# Nanobody mutations against a CoA-binding domain-containing protein

The target is a CoA-binding domain-containing protein from the Terrabacteria group.

Target sequence: MMTSRHVSAELLHRLFRPRSIALVGATDNSRWSIFTFENLKTYGFSGPIYLVNPNRTIVHGEQAYKTLHALPEPVDLAFIMLPTKYVLSTIKEAAELGTTNFVVLTSGFSEVGERV

Starting nanobody (both chains numbered sequentially): EVQLVESGGGLVQAGGSLRLSCAASGFTLEGNFNYWYRQAPGKEREWVAAITPSGNLYYADSVKGRFTISRDNSKNTVYLQMNSLKPEDTAVYYCNVVRSLGILSYREYWGQGTQVTVSS

Modelled complex:
């Protein structure tokens, strides 16, 4: 299924040039997490990418943080890869910490593994 | 036309091994994301293993240490070596290839699946 709309590198570039990014809900057990992390590393982003998962200390071979509050800085852009019911509360938490830009990745794919 | 064909499934006793293959035609697997999924009867499809364009490997906790994903670019084929098989591994196994078109943009392809049955 191909929708008429998707997020592109050009769209991210035009909206904001982030200095730092958080992947909230990052896990080795998620296709979205693997895909997004690899593509950010490969195709254009050179700043720090923070991986947030309350249940894992290592994600994608790098240190993960348990919470947004544990990050060494507030991030410019947060990718939210959580089940829909946690999205609004996560946006609110990040915004209170100073994050102003968000990308919400749908949880509609049938992915099975550890949850955030 | 892109085509993915899985093979190597079958009936095996618990503790045994199988090697699944996913052969691609119509494009090269190198540079793409390769996933294995499985689906047992009456259950949701679940992710099993991945190999990324850069060669990073990922495994579901339920198979870690027992299964190994690999890719042979000269044969345009991805493999899943399955060792120490358990009855819980019984499922149809699917090859999934994801081609990146941008940071969040992609096209994906699925194979038809190959049945793995592990008897106790």
């Amino acid at each position: 299924m191909m929708t008429s709309r998707h997020v592109s590198a050009e769209l991210l570039h035009r909206l904001f040039r982030p200095r730092s990014i958080a992947l909230v809900g990052a896990t080795d057990n998620s296709r979205w997490s693997i895909f997004t992390f690899e593509n950010l590393k490969t195709y254009g982003f050179s700043g720090p990418i923070y991986l947030v998962n309350p249940n894992r200390t290592i994600v994608h071979g790098e240190q993960a943080y348990k919470t947004l509050h544990a990050l060494p800085e507030p991030v410019d852009l947060a990718f939210i890869m959580l089940p829909t019911k946690y999205v609004l509360s996560t946006i609110k938490e990040a915004a209170e910490l100073g994050t102003t830009n968000f990308v919400v990745l749908t949880s509609g794919f049938s992915e099975v593994g550890e949850r955030v | 036309e892109v085509q993915l064909v899985e093979s190597g499934g079958g009936l095996v006793q618990a503790g045994g091994s199988l090697r699944l293959s996913c052969a691609a035609s119509g494009f090269t697997l190198e540079g793409n994301f390769n996933y294995w999924y499985r689906q047992a009867p009456g259950k949701e499809r679940e992710w099993v293993a991945a190999i990324t364009p850069s060669g990073n490997l990922y495994y579901a906790d339920s198979v870690k240490g027992r299964f190994t994903i690999s890719r042979d670019n000269s044969k345009n084929t991805v493999y899943l070596q399955m060792n120490s098989l358990k009855p819980e591994d019984t499922a149809v196994y699917y090859c999934n290839v994801v081609r990146s078109l941008g940071i969040l943009s992609y096209r994906e392809y699925w194979g038809q699946g190959t049945q793995v049955t592990v008897s106790s």

All structures and outcomes here are computed predictions, not measurements.

## Leu104Trp

The binder's Leu104, in CDR3, rests against target Phe79 and Leu105. Is the tryptophan variant predicted to bind more strongly than the starting design, our first reference?

No, more weakly. The pose shifts, Trp104 keeps only Phe79, and binder Tyr106 loses target Phe109. The large ring probably fits this hydrophobic patch poorly.

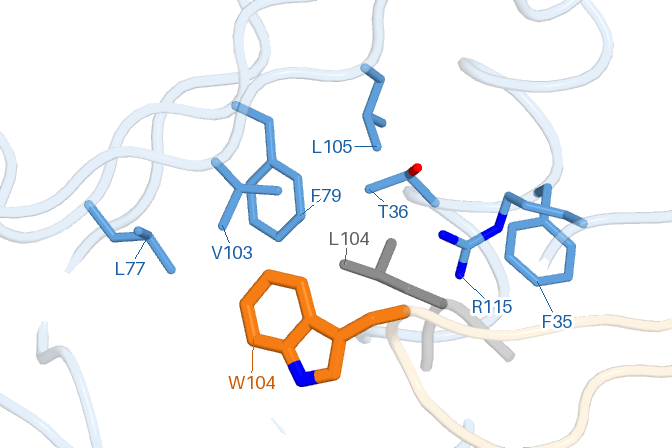
Leu104Trp near target Phe79 and Leu105, with the old side chain gray, the new one orange and target residues blue. In every panel, a dashed line is a polar contact in that particular model; the text goes by what most predictions agree on, which may be fewer bonds.

## Ser105Glu

The binder's Ser105, in CDR3, only grazes target Phe35. Does predicted binding survive a glutamate here?

Yes, intact, and the reference stays. Glu105 is just as peripheral, so its charge probably matters little.

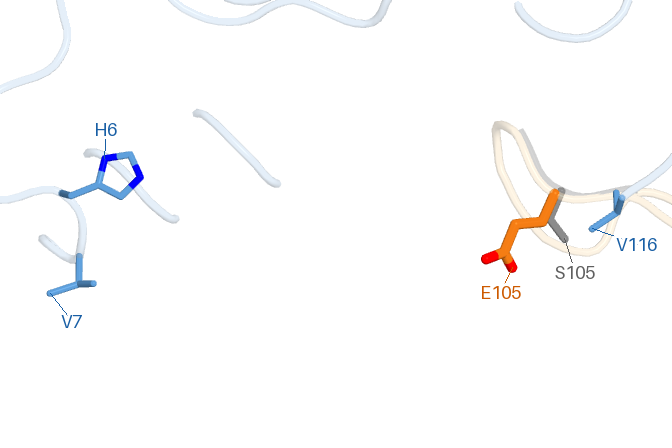
Ser105Glu with target His6, Val7 and Val116.

## Leu104Ile

This mutation swaps the binder's leucine beside target Phe79 and Leu105 for its isomer. Do the predictions support taking it into affinity maturation?

Yes; it seems to boost binding, and this design becomes the reference. Ile104 keeps both partners and adds target Trp32, while binder Ile103 gains contact with target Asn39 and Phe79. Branching nearer the backbone may seat the loop more snugly.

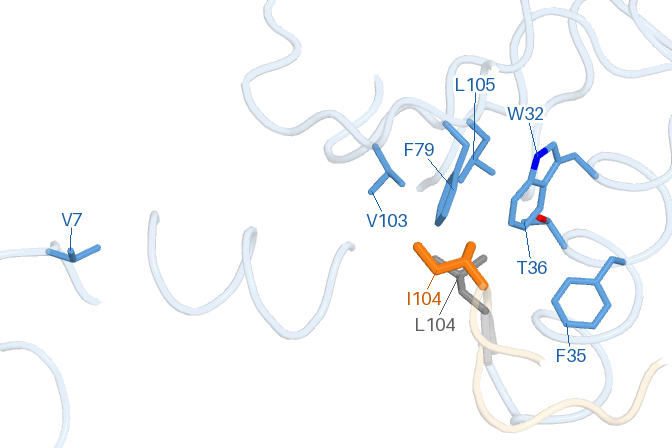
Leu104Ile among target Trp32, Phe79 and Leu105.

## Pro53Asn and Ile103Trp

The binder's Pro53, in CDR2, touches target Glu38. Its Ile103 lies against target Asn39, Leu40, Tyr43 and Phe79. Is the pair's predicted effect on affinity positive, negative or null?

Strongly negative. Asn53 hydrogen-bonds to target Thr42, but binder Thr52 and Ser54 lose hydrogen bonds to Glu38. Trp103 reaches target Pro18 and Phe45 and leaves Phe79. Either disturbance could be responsible.

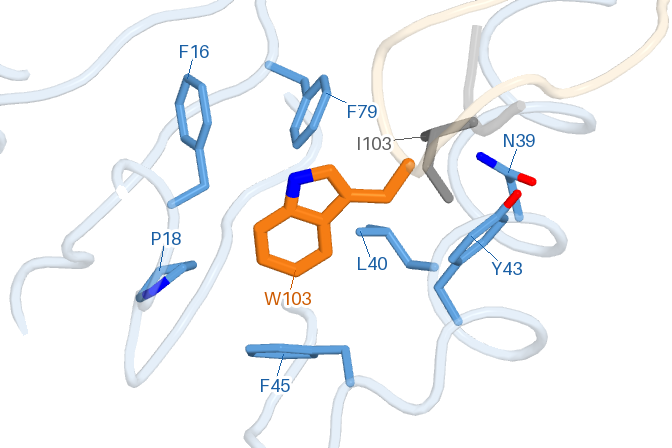
Ile103Trp near target Leu40, Tyr43, Phe45 and Phe79.

## Pro53Thr and Tyr58Leu

Pro53 meets target Glu38, while the binder's Tyr58, also in CDR2, covers target Asp28, Ile34 and His60 and hydrogen-bonds to the histidine. Is this variant expected to bind more strongly than the reference?

No, far more weakly. Thr53 hydrogen-bonds to Glu38, but binder Asn56 stops doing so, and Leu58 retains only Ile34. Losing tyrosine's reach and hydroxyl may hurt, though neither mutation is tested alone.

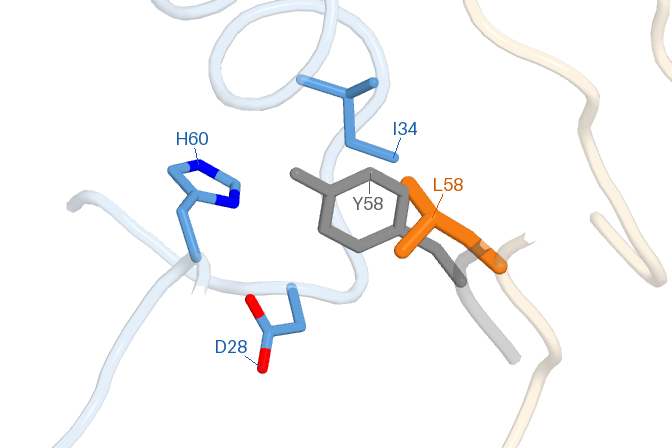
Tyr58Leu with target Asp28, Ile34 and His60.

## Ile103Arg

The binder's Ile103 sits among target Leu40, Tyr43 and Phe79, its backbone hydrogen-bonded to Asn39. Does modelled binding withstand arginine?

No, it weakens sharply. The backbone bond persists, but the side chain keeps only Tyr43, and binder Ile104 loses target Trp32 and Leu105. A long, charged residue seems ill suited to this largely hydrophobic pocket.

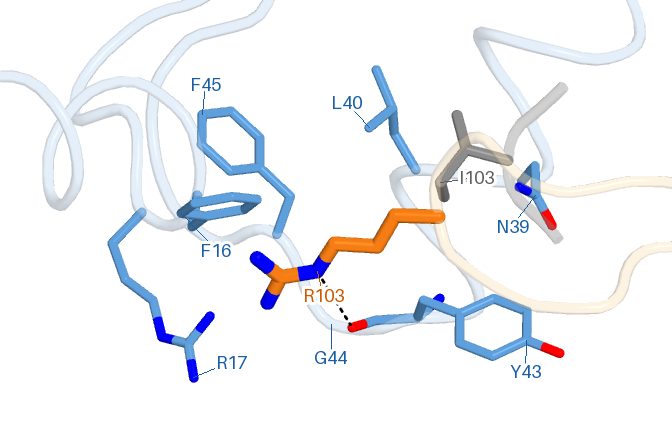
Ile103Arg near target Asn39, Leu40 and Tyr43.

## Phe33Tyr and Tyr106Phe

The binder's Phe33, in CDR1, lies along target Ile34, Phe35, Glu38 and Asn39. Its Tyr106, in CDR3, touches target Trp32, Phe35 and Phe109, hydrogen-bonding to the last one's backbone. Should this pair go into affinity maturation?

It is optional; predicted binding seems unaffected, and the reference stays. Tyr33 loses Ile34 but hydrogen-bonds to Asn39 and the backbone of target Phe35, while Phe106 loses Phe109. Gains and losses may cancel.

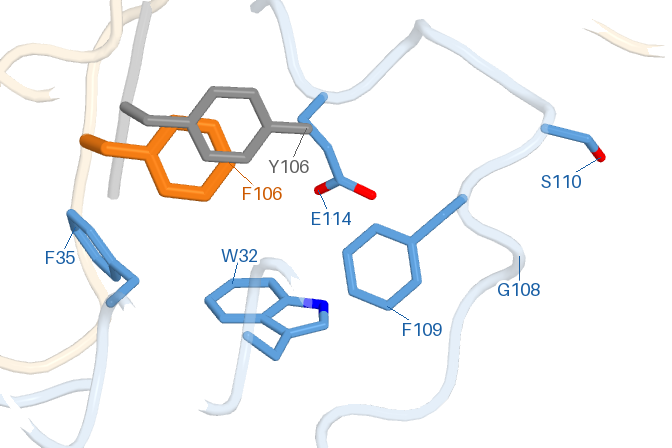
Tyr106Phe beside target Trp32, Phe35 and Phe109.

## Ser54Arg and Glu108Ser

The binder's Ser54, in CDR2, hydrogen-bonds to target Glu38, and its Glu108, in CDR3, forms a salt bridge with target Arg31. What is the predicted effect on affinity?

Positive, making this the new reference. Arg54 keeps the backbone bond to Glu38, adds a salt bridge to it and touches target Lys41. Ser108 gives up the Arg31 bridge and just brushes target Ser110, while binder Tyr35 gains target Phe109. The new charge pair plausibly helps, but either mutation could contribute.

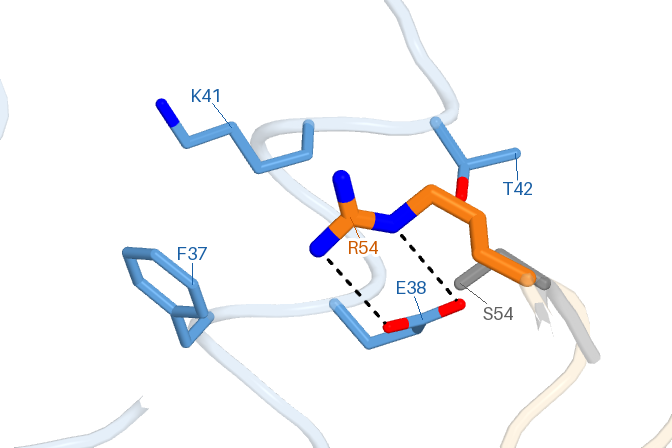
Ser54Arg near target Glu38 and Lys41.

## Pro53Leu and Gly102Pro

The binder's Pro53 touches target Glu38, and the backbone of its Gly102, in CDR3, hydrogen-bonds to target Asn39. Is this variant predicted to outbind the reference?

No, it is much weaker. Leu53 moves to target Asn39, Thr42 and Tyr43. Pro102 makes no lasting contact, and binder Ile103 also loses its Asn39 bond. Proline, rigid and lacking a backbone NH, may distort the loop, although Leu53 could share the blame.

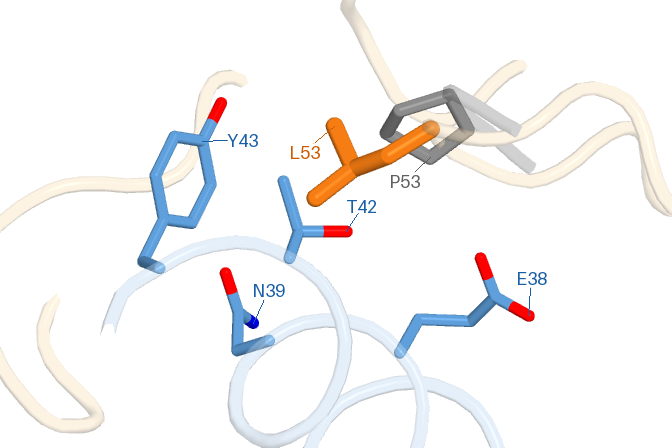
Pro53Leu with target Glu38, Asn39, Thr42 and Tyr43.

## Phe33Leu, Arg54Leu and Ile103Met

In the binder, Phe33 lies along the target helix bearing Glu38, Arg54 pairs with that glutamate, and Ile103 occupies the pocket by target Phe79. Does predicted binding survive these mutations?

No, it falls steeply. Leu33 retains only target Phe35, Leu54 cannot form the salt bridge, and Met103 loses Phe79. Each loss could contribute.

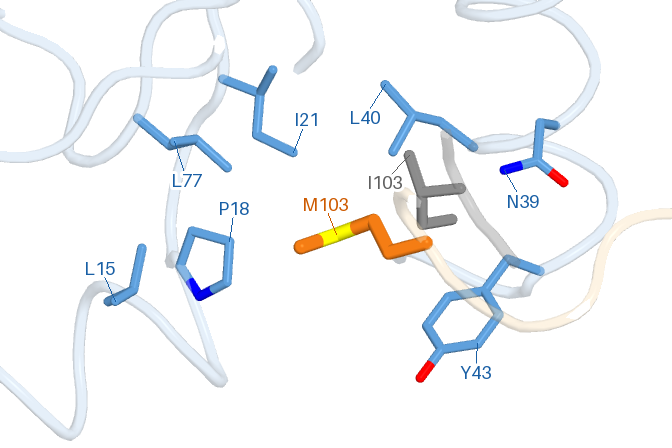
Ile103Met near target Asn39, Leu40 and Tyr43.

## Ile103Leu and Ser105Phe

The binder's Ile103 contacts target Asn39, Leu40, Tyr43 and Phe79, whereas Ser105 skims target Phe35. Do the predictions recommend this pair for maturation?

No; it seems to undermine binding. Leu103 keeps Leu40, Phe79 and the backbone bond but loses Tyr43, and binder Ile104 leaves target Trp32. Phe105 stays peripheral, so the shape at 103 is the likelier, though unproven, cause.

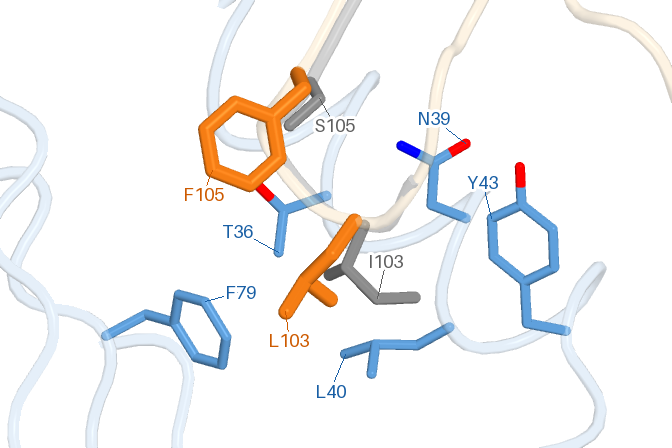
Ile103Leu and Ser105Phe, with target Asn39, Leu40, Tyr43 and Phe79.

## Ser105Glu with Arg54 and Ser108 in place

The binder's Ser105 still hardly meets target Phe35. Is glutamate's computed effect on this reference positive, negative or null?

Null, so it is not adopted. Glu105 finds no new partner, and binder Asn96 loses its hydrogen bond to target Ser110 without evident cost.

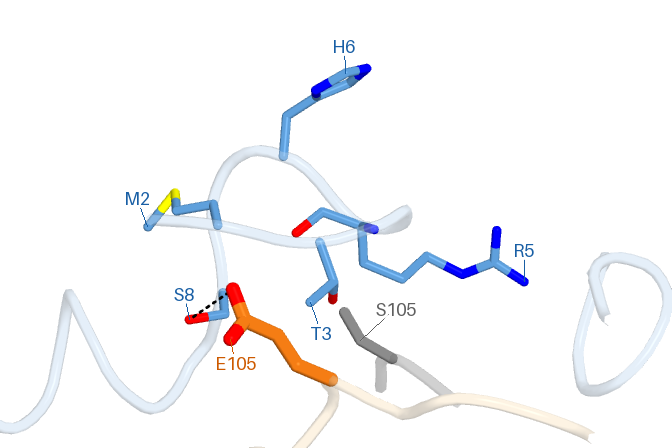
Ser105Glu with target Arg5, His6 and Ser8.

## Ser100Ala

The binder's Ser100, in CDR3, touches target Phe35 and hydrogen-bonds to target Asn39 and Tyr43. Is the alanine variant predicted to be stronger?

No, equivalent, and the reference stands. Ala100 keeps only Phe35. The hydroxyl's bonds may merely replace those it would make with water.

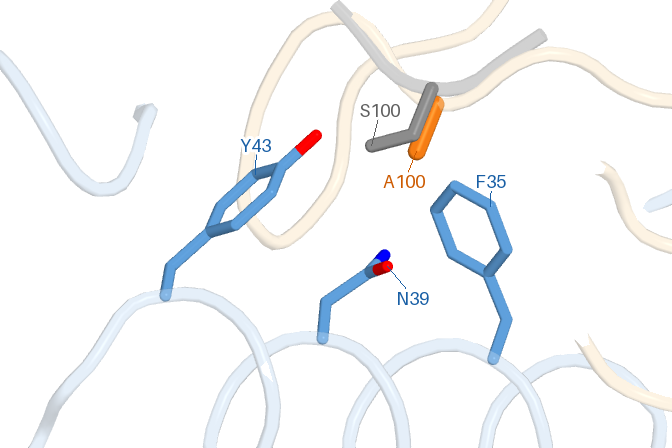
Ser100Ala beside target Phe35, Asn39 and Tyr43.

## Tyr35Phe, Ser100Ala and Ser105Glu

The binder's Tyr35, in CDR1, rests against target Arg31 and Phe109. Ser100 bonds to target Asn39 and Tyr43, and Ser105 is peripheral. Does predicted binding survive changing them together?

Yes, and it improves; all three enter the reference. Binder Phe35 keeps the tyrosine's partners, Ala100 drops its hydrogen bonds, Glu105 remains marginal, and framework Trp47 gains target Asn29. The serine mutations were each neutral alone, which suggests Tyr35Phe or a combined effect. The contacts do not clearly explain the gain.

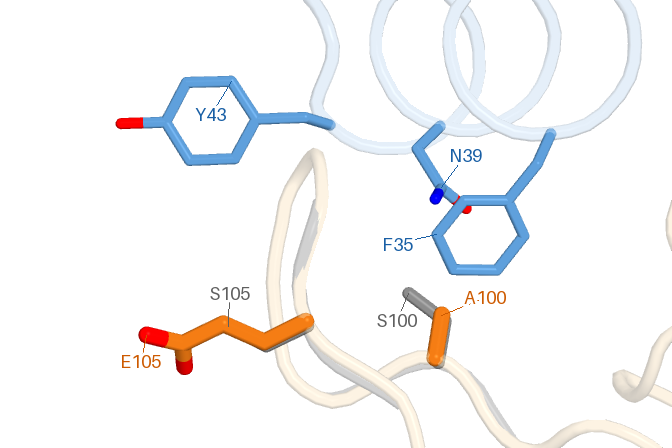
Ser105Glu and Ser100Ala, with target Phe35, Asn39 and Tyr43.

## Gly102Ile and Ser108Thr

The binder's Gly102 bonds through its backbone to target Asn39, and Ser108 now hydrogen-bonds to target Ser110. Should these mutations go into affinity maturation?

No; they are predicted to weaken binding. Both bonds persist, Ile102 adds target Ser8, Ala9 and Tyr43, and Thr108 reaches target Gly113. These contacts do not explain the decline; the loop may need glycine's flexibility.

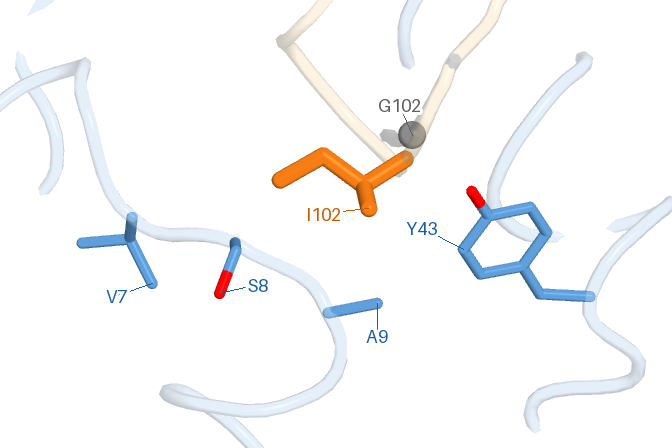
Gly102Ile near target Ser8, Ala9 and Tyr43.

## Glu105Arg

The binder's Glu105 makes only glancing contact with target Phe35. What is the expected effect on affinity of reversing its charge?

Null, so Glu105 stays. Arginine is equally detached, again suggesting that charge matters little here.

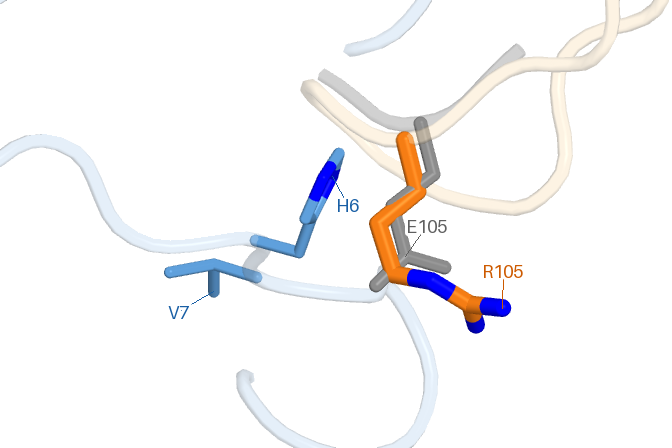
Glu105Arg with target His6 and Val7.

## Gly102Val, Ser108Lys and Tyr109Phe

In the binder's CDR3, Gly102 bonds to target Asn39, Ser108 bonds to target Ser110, and Tyr109 has no consistent partner. Is this variant predicted to bind more tightly?

No, far more weakly. The pose shifts: Val102 keeps its bond and touches target His6, but Lys108 and Phe109 make no stable contact, and binder Arg54 loses its backbone bond to target Glu38. Bulk at 102 or 108 may be responsible.

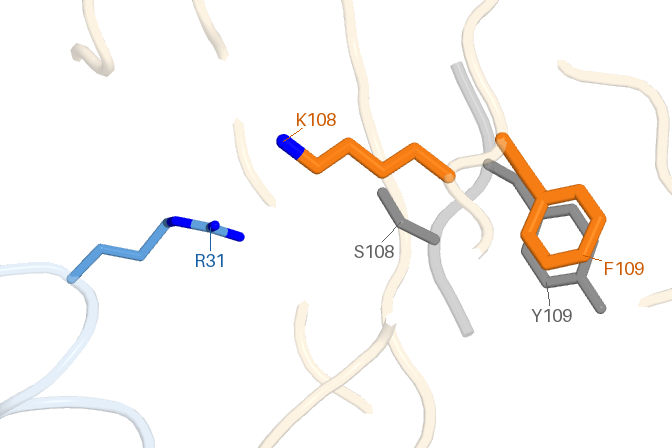
Ser108Lys and Tyr109Phe with target Arg31, the reference binder overlaid on the variant's pose.

## Tyr58Ser, Ile103Lys and Ser108Asn

The binder's Tyr58 covers target Asp28, Ile34 and His60, Ile103 fills the pocket by target Leu40, and Ser108 bonds to target Ser110. Does modelled binding survive these mutations?

No, it weakens greatly, and no reliable pose emerges from which to read contacts. Lys103 may offend the pocket as arginine seemed to, but the effects cannot be separated.

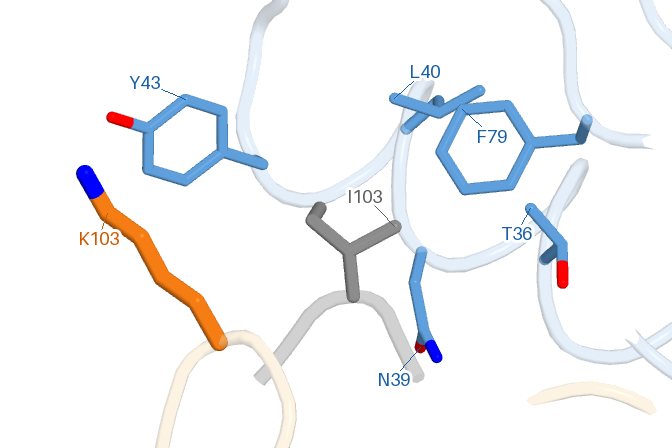
Ile103Lys overlaid on the reference pose, near target Leu40, Tyr43 and Phe79.

## What this target wants from a binder

The best design carries Tyr35Phe, Ser54Arg, Ser100Ala, Leu104Ile, Ser105Glu and Glu108Ser. It is predicted to bind far better than the starting nanobody, with a confidently modelled interface.

Final sequence: EVQLVESGGGLVQAGGSLRLSCAASGFTLEGNFNFWYRQAPGKEREWVAAITPRGNLYYADSVKGRFTISRDNSKNTVYLQMNSLKPEDTAVYYCNVVRALGIIEYRSYWGQGTQVTVSS

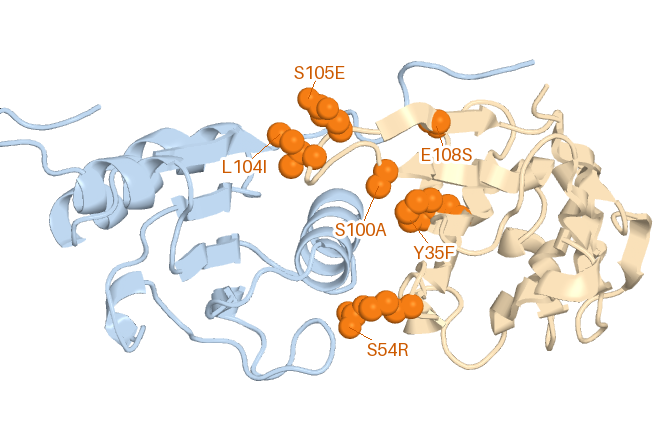
The final complex, with the target pale blue, the binder pale orange and side chains that differ from the start as orange spheres.

The predictions favor isoleucine at binder positions 103 and 104, against the hydrophobic surface of target Trp32, Leu40, Tyr43, Phe79 and Leu105. They also favor backbone hydrogen bonds from binder Gly102 and Ile103 to target Asn39.

Around target Glu38, the favored CDR2 offers hydrogen bonds from Thr52 and Asn56 and a salt bridge from Arg54. Aromatic rings at binder positions 33, 35, 58 and 106 cover much of the remaining site, and a small serine at 108 meets target Ser110. Binder position 100 accepts serine or alanine, and 105 accepts either charge.

The predictions argue against arginine at binder position 103 and tryptophan at 104. Every design replacing binder Pro53, Tyr58 or Gly102 also fared worse, though always alongside other mutations, so keeping them is prudent rather than proven necessary.